Scientist: A leucine on one of the target's helices lies against both helices of the starting minibinder. The target is an OmpR/PhoB-type domain-containing protein from Actinomycetes.

Target: MRVRLLGALEVLDDDGAPVAVAGARVRALLAVLALQPGRLVPADRLVDALWEDGPPANAANALQTLVKRLRAALGRSGAVLWRDGGYVLGVERRRSTPTCSPH

Starting binder: DLNVILAIIQKLRNFKESEEDDSLIHVFSSPKNRKIIRILFKFAKYTLEDKGVEVKIEEEKISDNETRMILRKRRRKNQ

Computed backbone of the complex, before any changes:
Amino acid sequence: MRVRLLGALEVLDDDGAPVAVAGARVRALLAVLALQPGRLVPADRLVDALWEDGPPANAANALQTLVKRLRAALGRSGAVLWRDGGYVLGVERRRSTPTCSPH
Amino acid sequence: DLNVILAIIQKLRNFKESEEDDSLIHVFSSPKNRKIIRILFKFAKYTLEDKGVEVKIEEEKISDNETRMILRKRRRKNQ
């Protein structure tokens, strides 16, 4: 299963057929993370957006469950990274090590 | 369904990066996708307001199956 983030967000199985991301809240999580790929979205902002009628008592665990489902749908855990207080879609963004053509 | 959401995400990313004043995004939503579009507009608004850009979200029902949704960017925060 591969996820392509260049141009269009597509989730395809090994035969090239589209794979649905199940669950409205899981799809909302993916969409919010894809809005700023490579940039951290704080967990508290995710909770506020995904549960507009108020978070459940165990909001952090509920969010972790959604992330687990998203990682499974995308076919790899590295597609969604945990960082200090938030989640990031895709590859890391580094500020301390510029990716200029180092010899 | 997912393709529609992706197209909106791409518009929102371009909108966030643009420095144009008084620009807007105009999207027609259905009952099926309205909640996720609303969430996306809210996050785009939060991001721009953190940079000091005033943003408004407007909704206008066209029919039972179609709502016009607008995300509008202003040059600076109104005081």

What surrounds that leucine?

Colleague: It is target Leu35, part of a nonpolar patch with Ala28, Ala31, Val32, Val41 and Ala49, bordered by arginines, Asp48 and Glu52. All structures and binding effects here are computed estimates, untested by experiment.

Scientist: The first round mutates the binder with Asp22Glu in a loop and Ile39Ala in helix 2. How does it fare?

Colleague: It ranks lower, so the start remains the running best. Binder Ile39 rested against target Ala49, while Asp22 had no lasting partner. Shortening the isoleucine may cost nonpolar contact, but the variant cannot be placed reliably enough to tell.

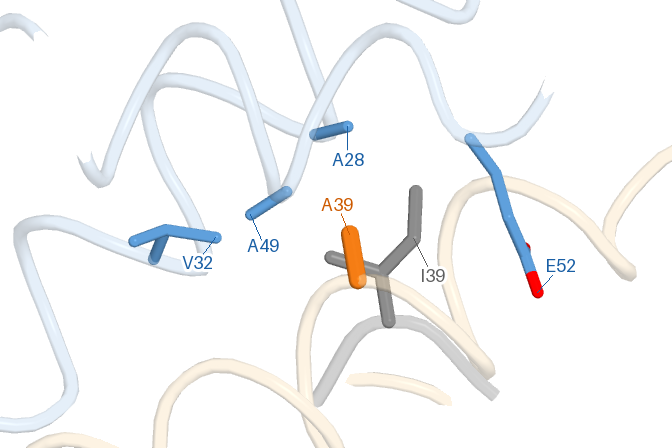
Ile39Ala near target Ala28, Val32 and Ala49, with the old side chain gray, the new one orange and target residues blue. Here and below, any dashes link polar atoms that lie close in one sampled model; the text counts only contacts that most of the models share.

Scientist: What about Leu2Asp, in the opening loop, with Lys35Leu in helix 2?

Colleague: That pair ranks higher and becomes the running best. Binder residue 2 trades a glancing contact with target Leu9 for a salt bridge to target Arg27. Binder Lys35 sat near the similarly charged target Arg25, whereas leucine is neutral and brushes target Ala24 and Glu52. Both changes plausibly suit this positive edge.

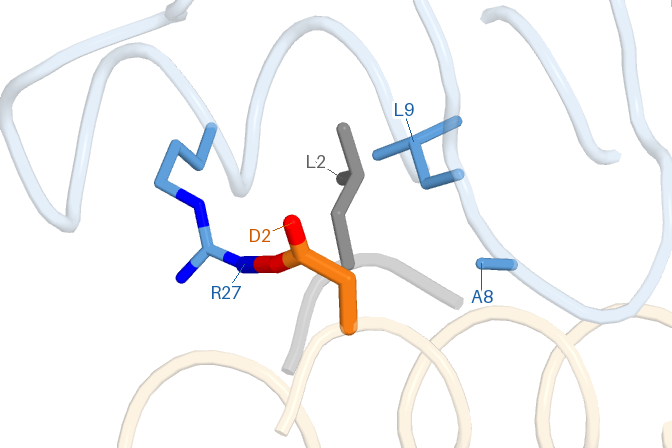
Leu2Asp beside target Ala8, Leu9 and Arg27.

Scientist: Next come Leu6Phe and Arg13Gly, both in helix 1.

Colleague: The design ranks far lower, with no dependable bound structure. Binder Leu6 lay along the target loop from Leu5 to Ala8, and Arg13 against target Leu35 and Pro37. The ring might crowd that loop, or glycine might loosen the helix.

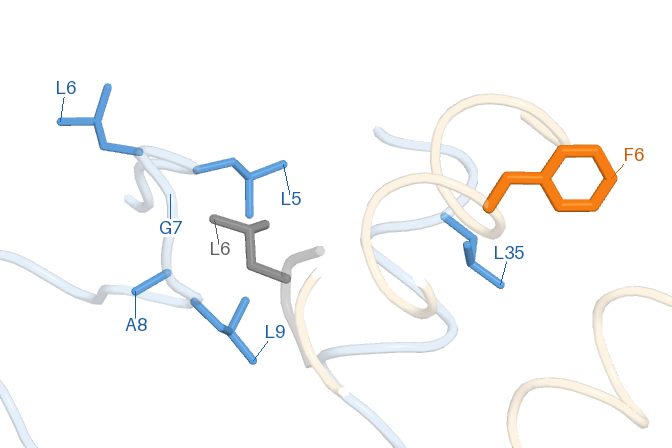
Leu6Phe laid onto the earlier design's pose, near target Leu5, Gly7 and Ala8.

Scientist: And Arg13Ile with Ile39Thr?

Colleague: The ranking holds level, so neither is kept. Binder Ile13 still meets target Leu35 but misses Pro37. Thr39 retains only target Ala28, where isoleucine also reached Ala49 and Leu50. A new salt bridge from binder Arg34 to target Glu52 may offset those losses.

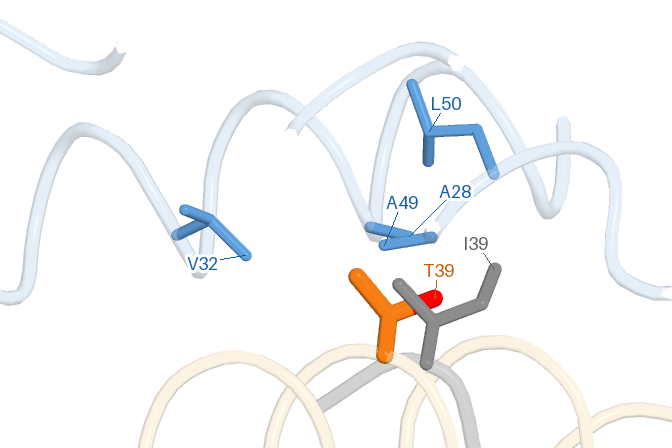
Ile39Thr among target Ala28, Ala49 and Leu50.

Scientist: Suppose we take Asn3Glu, in the opening loop, and Phe43Tyr, in helix 2.

Colleague: It ranks about the same. Binder residue 3 loses a faint touch on target Gly7 and Ala8. Tyr43 keeps phenylalanine's contacts with target Val32, Leu35 and Val41, gives up Ala49 and hydrogen-bonds to Gln36. The site seems to accept either ring.

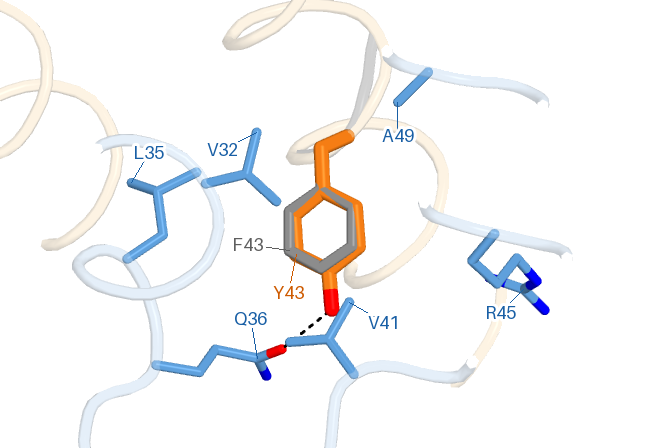
Phe43Tyr beside target Val32, Leu35, Gln36 and Val41.

Scientist: How do Asn3Ala and Leu35Gln do?

Colleague: No appreciable change in rank. Binder Ala3 makes no regular contact, and Gln35 skims target Arg25, Leu50 and Glu52, as lightly attached as the leucine was. Avoiding positive charge may matter more here than being hydrophobic.

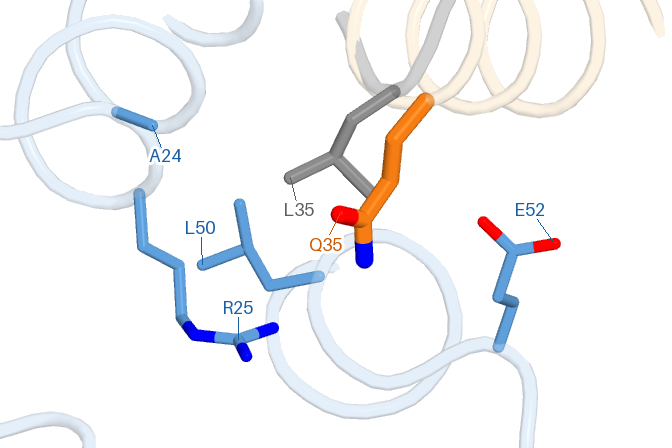
Leu35Gln near target Ala24, Arg25 and Glu52.

Scientist: Now Asp2Glu, together with Tyr46Trp in helix 2?

Colleague: They tie with the running best, which stays. Binder Glu2 lies against target Leu6 instead of pairing with Arg27, and Trp46 keeps target Arg45 but loses Asp48. Binder Arg13 and Lys16 gain hydrogen bonds, possibly compensating.

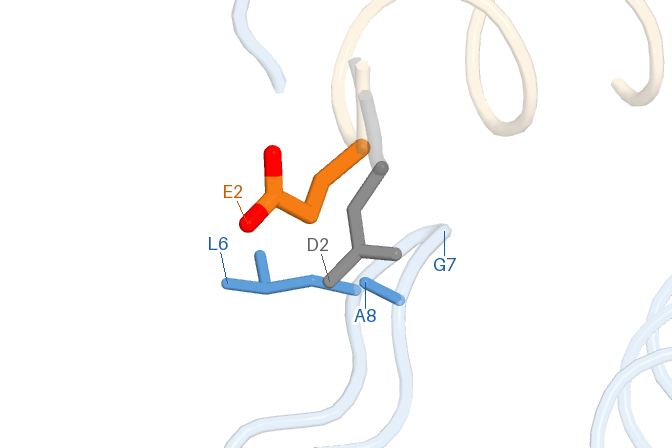
Asp2Glu near target Leu6, Gly7 and Ala8, with the old binder laid onto the new pose.

Scientist: What happens with Lys16Tyr in helix 1, plus Ile36Thr and Ile39Ala in helix 2?

Colleague: This round ranks higher, and all three carry forward. Binder Tyr16 settles against target Leu35 and Gln36, which lysine only grazed. Thr36 keeps target Ala28 but releases Arg27, and Ala39 lightly touches the patch its isoleucine pressed against. Binder Arg13 gains a hydrogen bond to the backbone of target Ala34, though Asp2 loses its salt bridge. Smaller side chains may seat helix 2 better, but Ile39Ala also appeared in the lower-ranking first round, so its effect may depend on its companions.

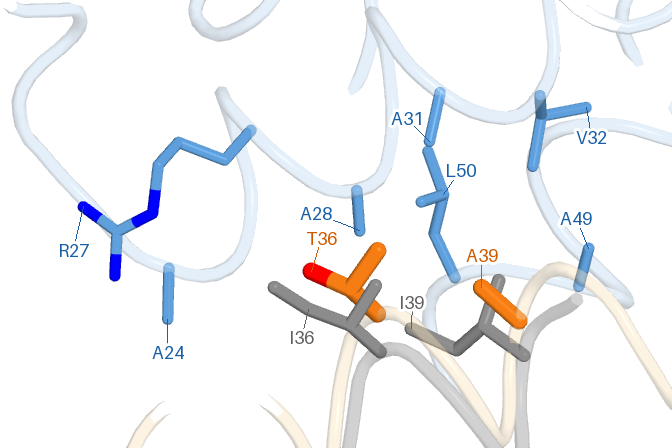
Ile36Thr and Ile39Ala facing target Arg27, Ala28 and Ala49.

Scientist: Then Ile5Arg and Arg13Ile, in helix 1?

Colleague: Far lower in rank. Binder Ile5 covered target Leu9, and arginine finds no stable partner. Ile13 cannot make Arg13's hydrogen bonds to the backbone of target Ala34 and Leu35, and the binder moves. Arg13Ile was tolerated in an earlier pairing, so either Arg5 is costly or those bonds have become important.

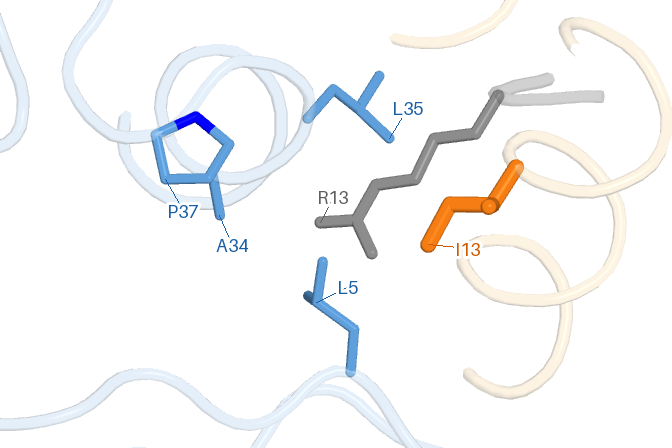
Arg13Ile beside target Ala34, Leu35 and Pro37.

Scientist: Where do Ile5Leu, Leu35Lys and Ala39Gly land?

Colleague: They rank far lower, and the binder's placement is uncertain. The replaced residues touched target Leu9, Arg25 and the patch around Ala49, respectively. Lysine could restore repulsion with target Arg25, and glycine could destabilize helix 2.

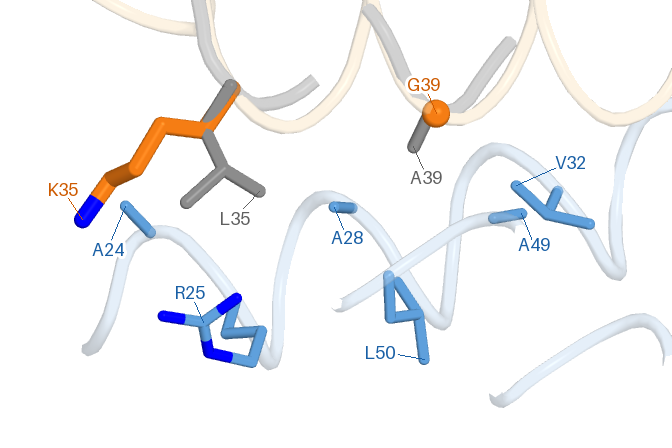
Leu35Lys and Ala39Gly laid onto the earlier design's pose, near target Arg25, Ala28 and Ala49.

Scientist: Consider Leu6Tyr with Phe43Tyr.

Colleague: The rank is essentially unchanged, and neither is adopted. Binder Tyr6 adds target Ala8 to leucine's contact with Gly7, so a ring can fit there in this design. Tyr43 keeps target Val32, Leu35 and Val41 but loses Arg45.

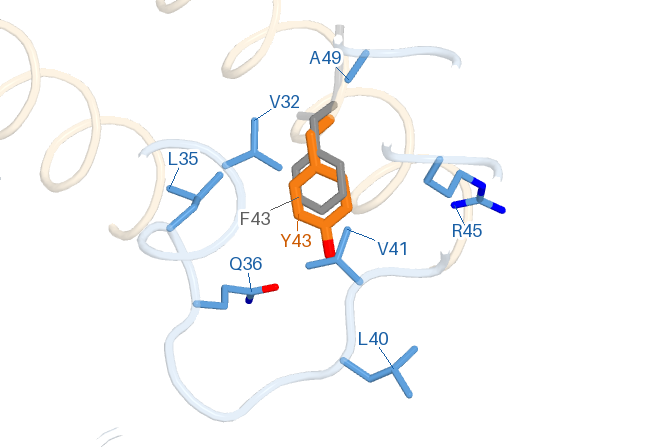
Phe43Tyr near target Val32, Leu35, Val41 and Arg45.

Scientist: And Leu6Gln with Ala39Asn?

Colleague: That variant ranks far lower and yields no trustworthy complex. Binder Leu6 met target Gly7, while Ala39 faced target Ala28, Val32, Ala49 and Leu50. Amides against such surfaces could lose water without finding hydrogen-bond partners, though either mutation might be responsible.

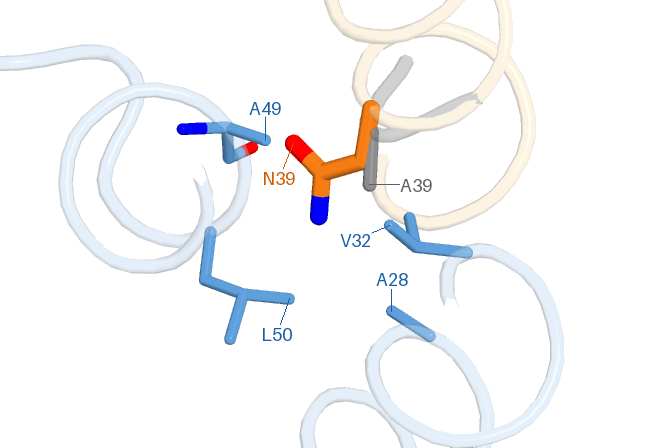
Ala39Asn facing target Ala28, Val32, Ala49 and Leu50.

Scientist: What of Leu12Phe in helix 1, with Arg13Phe and Phe43Trp?

Colleague: The trio ranks lower. Binder Phe12 meets target Leu35 as leucine did, but Phe13 only grazes it and forfeits the backbone hydrogen bonds. Trp43 leaves target Leu35 and reaches Arg39 and Pro42. The binder repositions, and its Asp50 loses a salt bridge to target Arg45. The combined bulk may be too much.

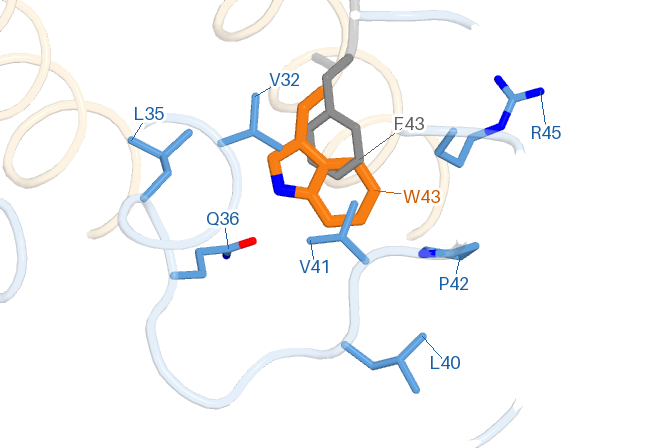
Phe43Trp among target Val32, Leu35, Val41 and Pro42.

Scientist: How about Arg38Tyr and Ala39Ile, neighbors in helix 2?

Colleague: These rank lower. Binder Tyr38 still touches target Glu52 but lacks arginine's salt bridge to it. Ile39 presses more fully on target Ala28, Ala49 and Leu50, and the binder sits differently. The missing charge or added bulk may outweigh new salt bridges from binder Asp2 and Arg34.

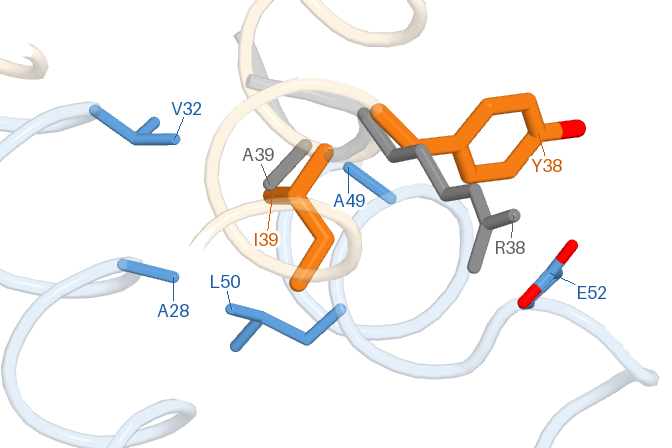
Arg38Tyr and Ala39Ile near target Ala28, Ala49 and Glu52.

Scientist: Take Tyr16Asn with Thr36Phe.

Colleague: The result ranks far lower. Binder Asn16 loses tyrosine's hold on target Leu35 and Gln36. Phe36 adds target Arg27 to threonine's contact with Ala28, but the binder is displaced, and its Arg13 and Lys42 lose hydrogen bonds to the target backbone. The ring may act as a wedge just as helix 1 loses support.

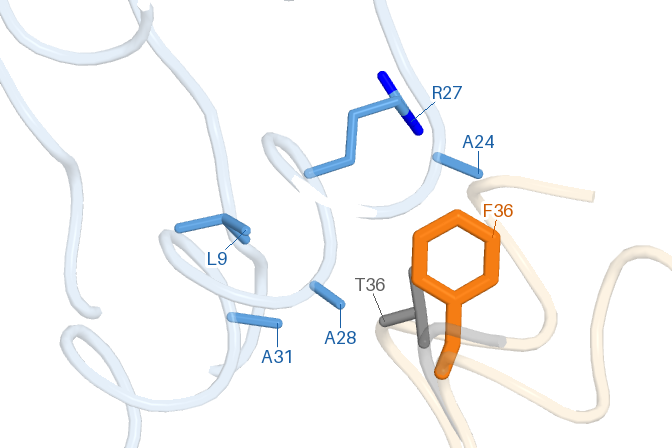
Thr36Phe beside target Arg27, Ala28 and Ala31.

Scientist: What comes of Phe43Tyr with Thr47Leu, a turn further along helix 2?

Colleague: This one ranks higher and is the new running best. Binder Leu47 lies against target Gln36 and Arg39, where threonine had no consistent contact. Tyr43 keeps target Val32, Leu35 and Val41. As the binder resettles, its Tyr16 hydrogen-bonds to target Arg39 and its Lys42 pairs with target Asp48, though Asp50 parts from target Arg45. Earlier rounds containing Phe43Tyr were level, which suggests leucine contributes, without isolating it.

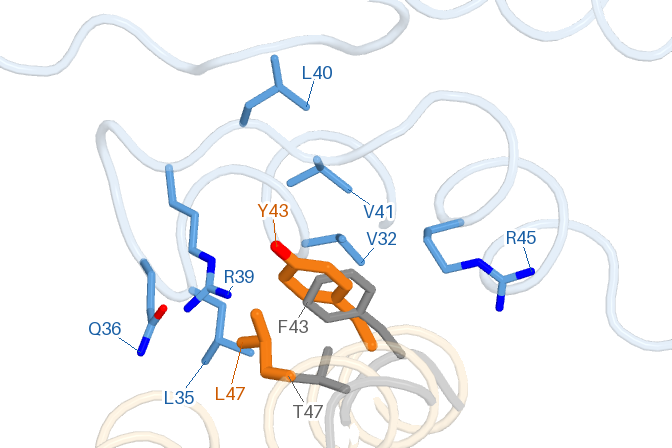
Phe43Tyr and Thr47Leu near target Val32, Gln36, Arg39 and Val41.

Scientist: And Thr36Ile with Leu40Trp, also in helix 2?

Colleague: It ranks far lower. Binder Ile36 regains target Arg27. Trp40 keeps leucine's contacts with target Ala31 and Leu35, adding Val32 and a hydrogen bond to the Ala31 backbone. Yet binder Tyr16 and Leu47 both lose target Arg39. Extra bulk in the middle may pry that edge away.

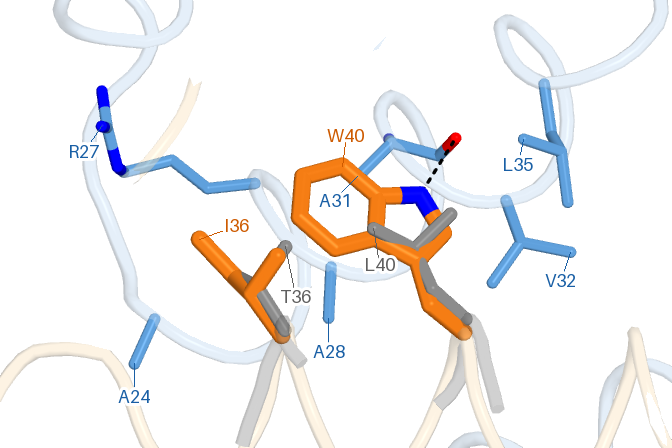
Thr36Ile and Leu40Trp facing target Ala28, Ala31, Val32 and Leu35.

Scientist: What do Ala39Thr and Leu47Thr give?

Colleague: A design that ranks lower. Binder Thr39 adds target Ala28 and Leu50 to alanine's contact with Ala49. Thr47, however, lets go of target Gln36 and Arg39, and binder Tyr16 loses its hydrogen bond there. That fits a useful role for Leu47, although Thr39 may share the cost.

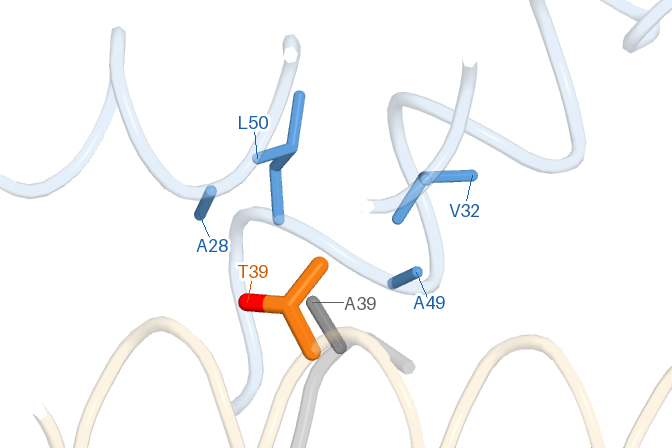
Ala39Thr among target Ala28, Ala49 and Leu50.

Scientist: Which design is best overall?

Colleague: The one carrying Leu2Asp, Lys16Tyr, Lys35Leu, Ile36Thr, Ile39Ala, Phe43Tyr and Thr47Leu. It ranks far higher than the start, and its interface is predicted with confidence.

Final binder: DDNVILAIIQKLRNFYESEEDDSLIHVFSSPKNRLTIRALFKYAKYLLEDKGVEVKIEEEKISDNETRMILRKRRRKNQ

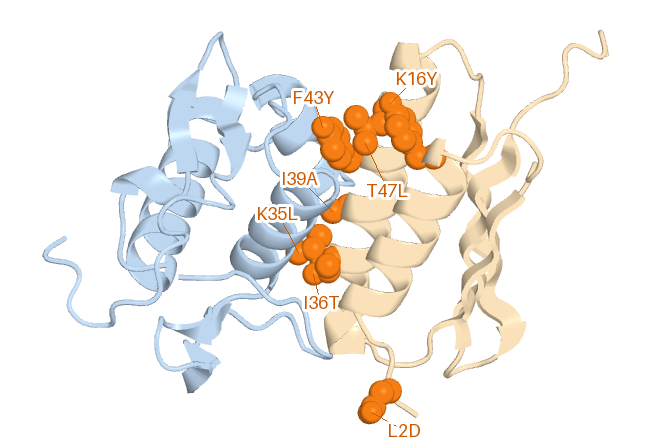
The final complex, with the target pale blue, the binder pale orange and side chains that differ from the start as orange spheres.

Scientist: So what does this target want from a binder?

Colleague: The predictions favor a nonpolar core around target Leu35, built from binder Ile9, Leu12, Leu40 and a phenylalanine or tyrosine at 43. They favor small binder residues, Thr36 and Ala39, opposite the target's alanines, and an uncharged binder residue 35 beside target Arg25.

At the rim, binder Arg13 hydrogen-bonds to the target backbone, Tyr16 and Leu47 engage target Gln36 and Arg39, and Asp50 pairs with that arginine. Binder Arg38 and Lys42 suit the acidic target Glu52 and Asp48.

The mutations came in groups, so the cautions are inferences. Avoid glycine in the contacting helices, positive charge at binder positions 5 and 35, amides at 6, 16 and 39, and large rings at 36 and 40. Added contacts appear to help only when the rest of the interface stays seated.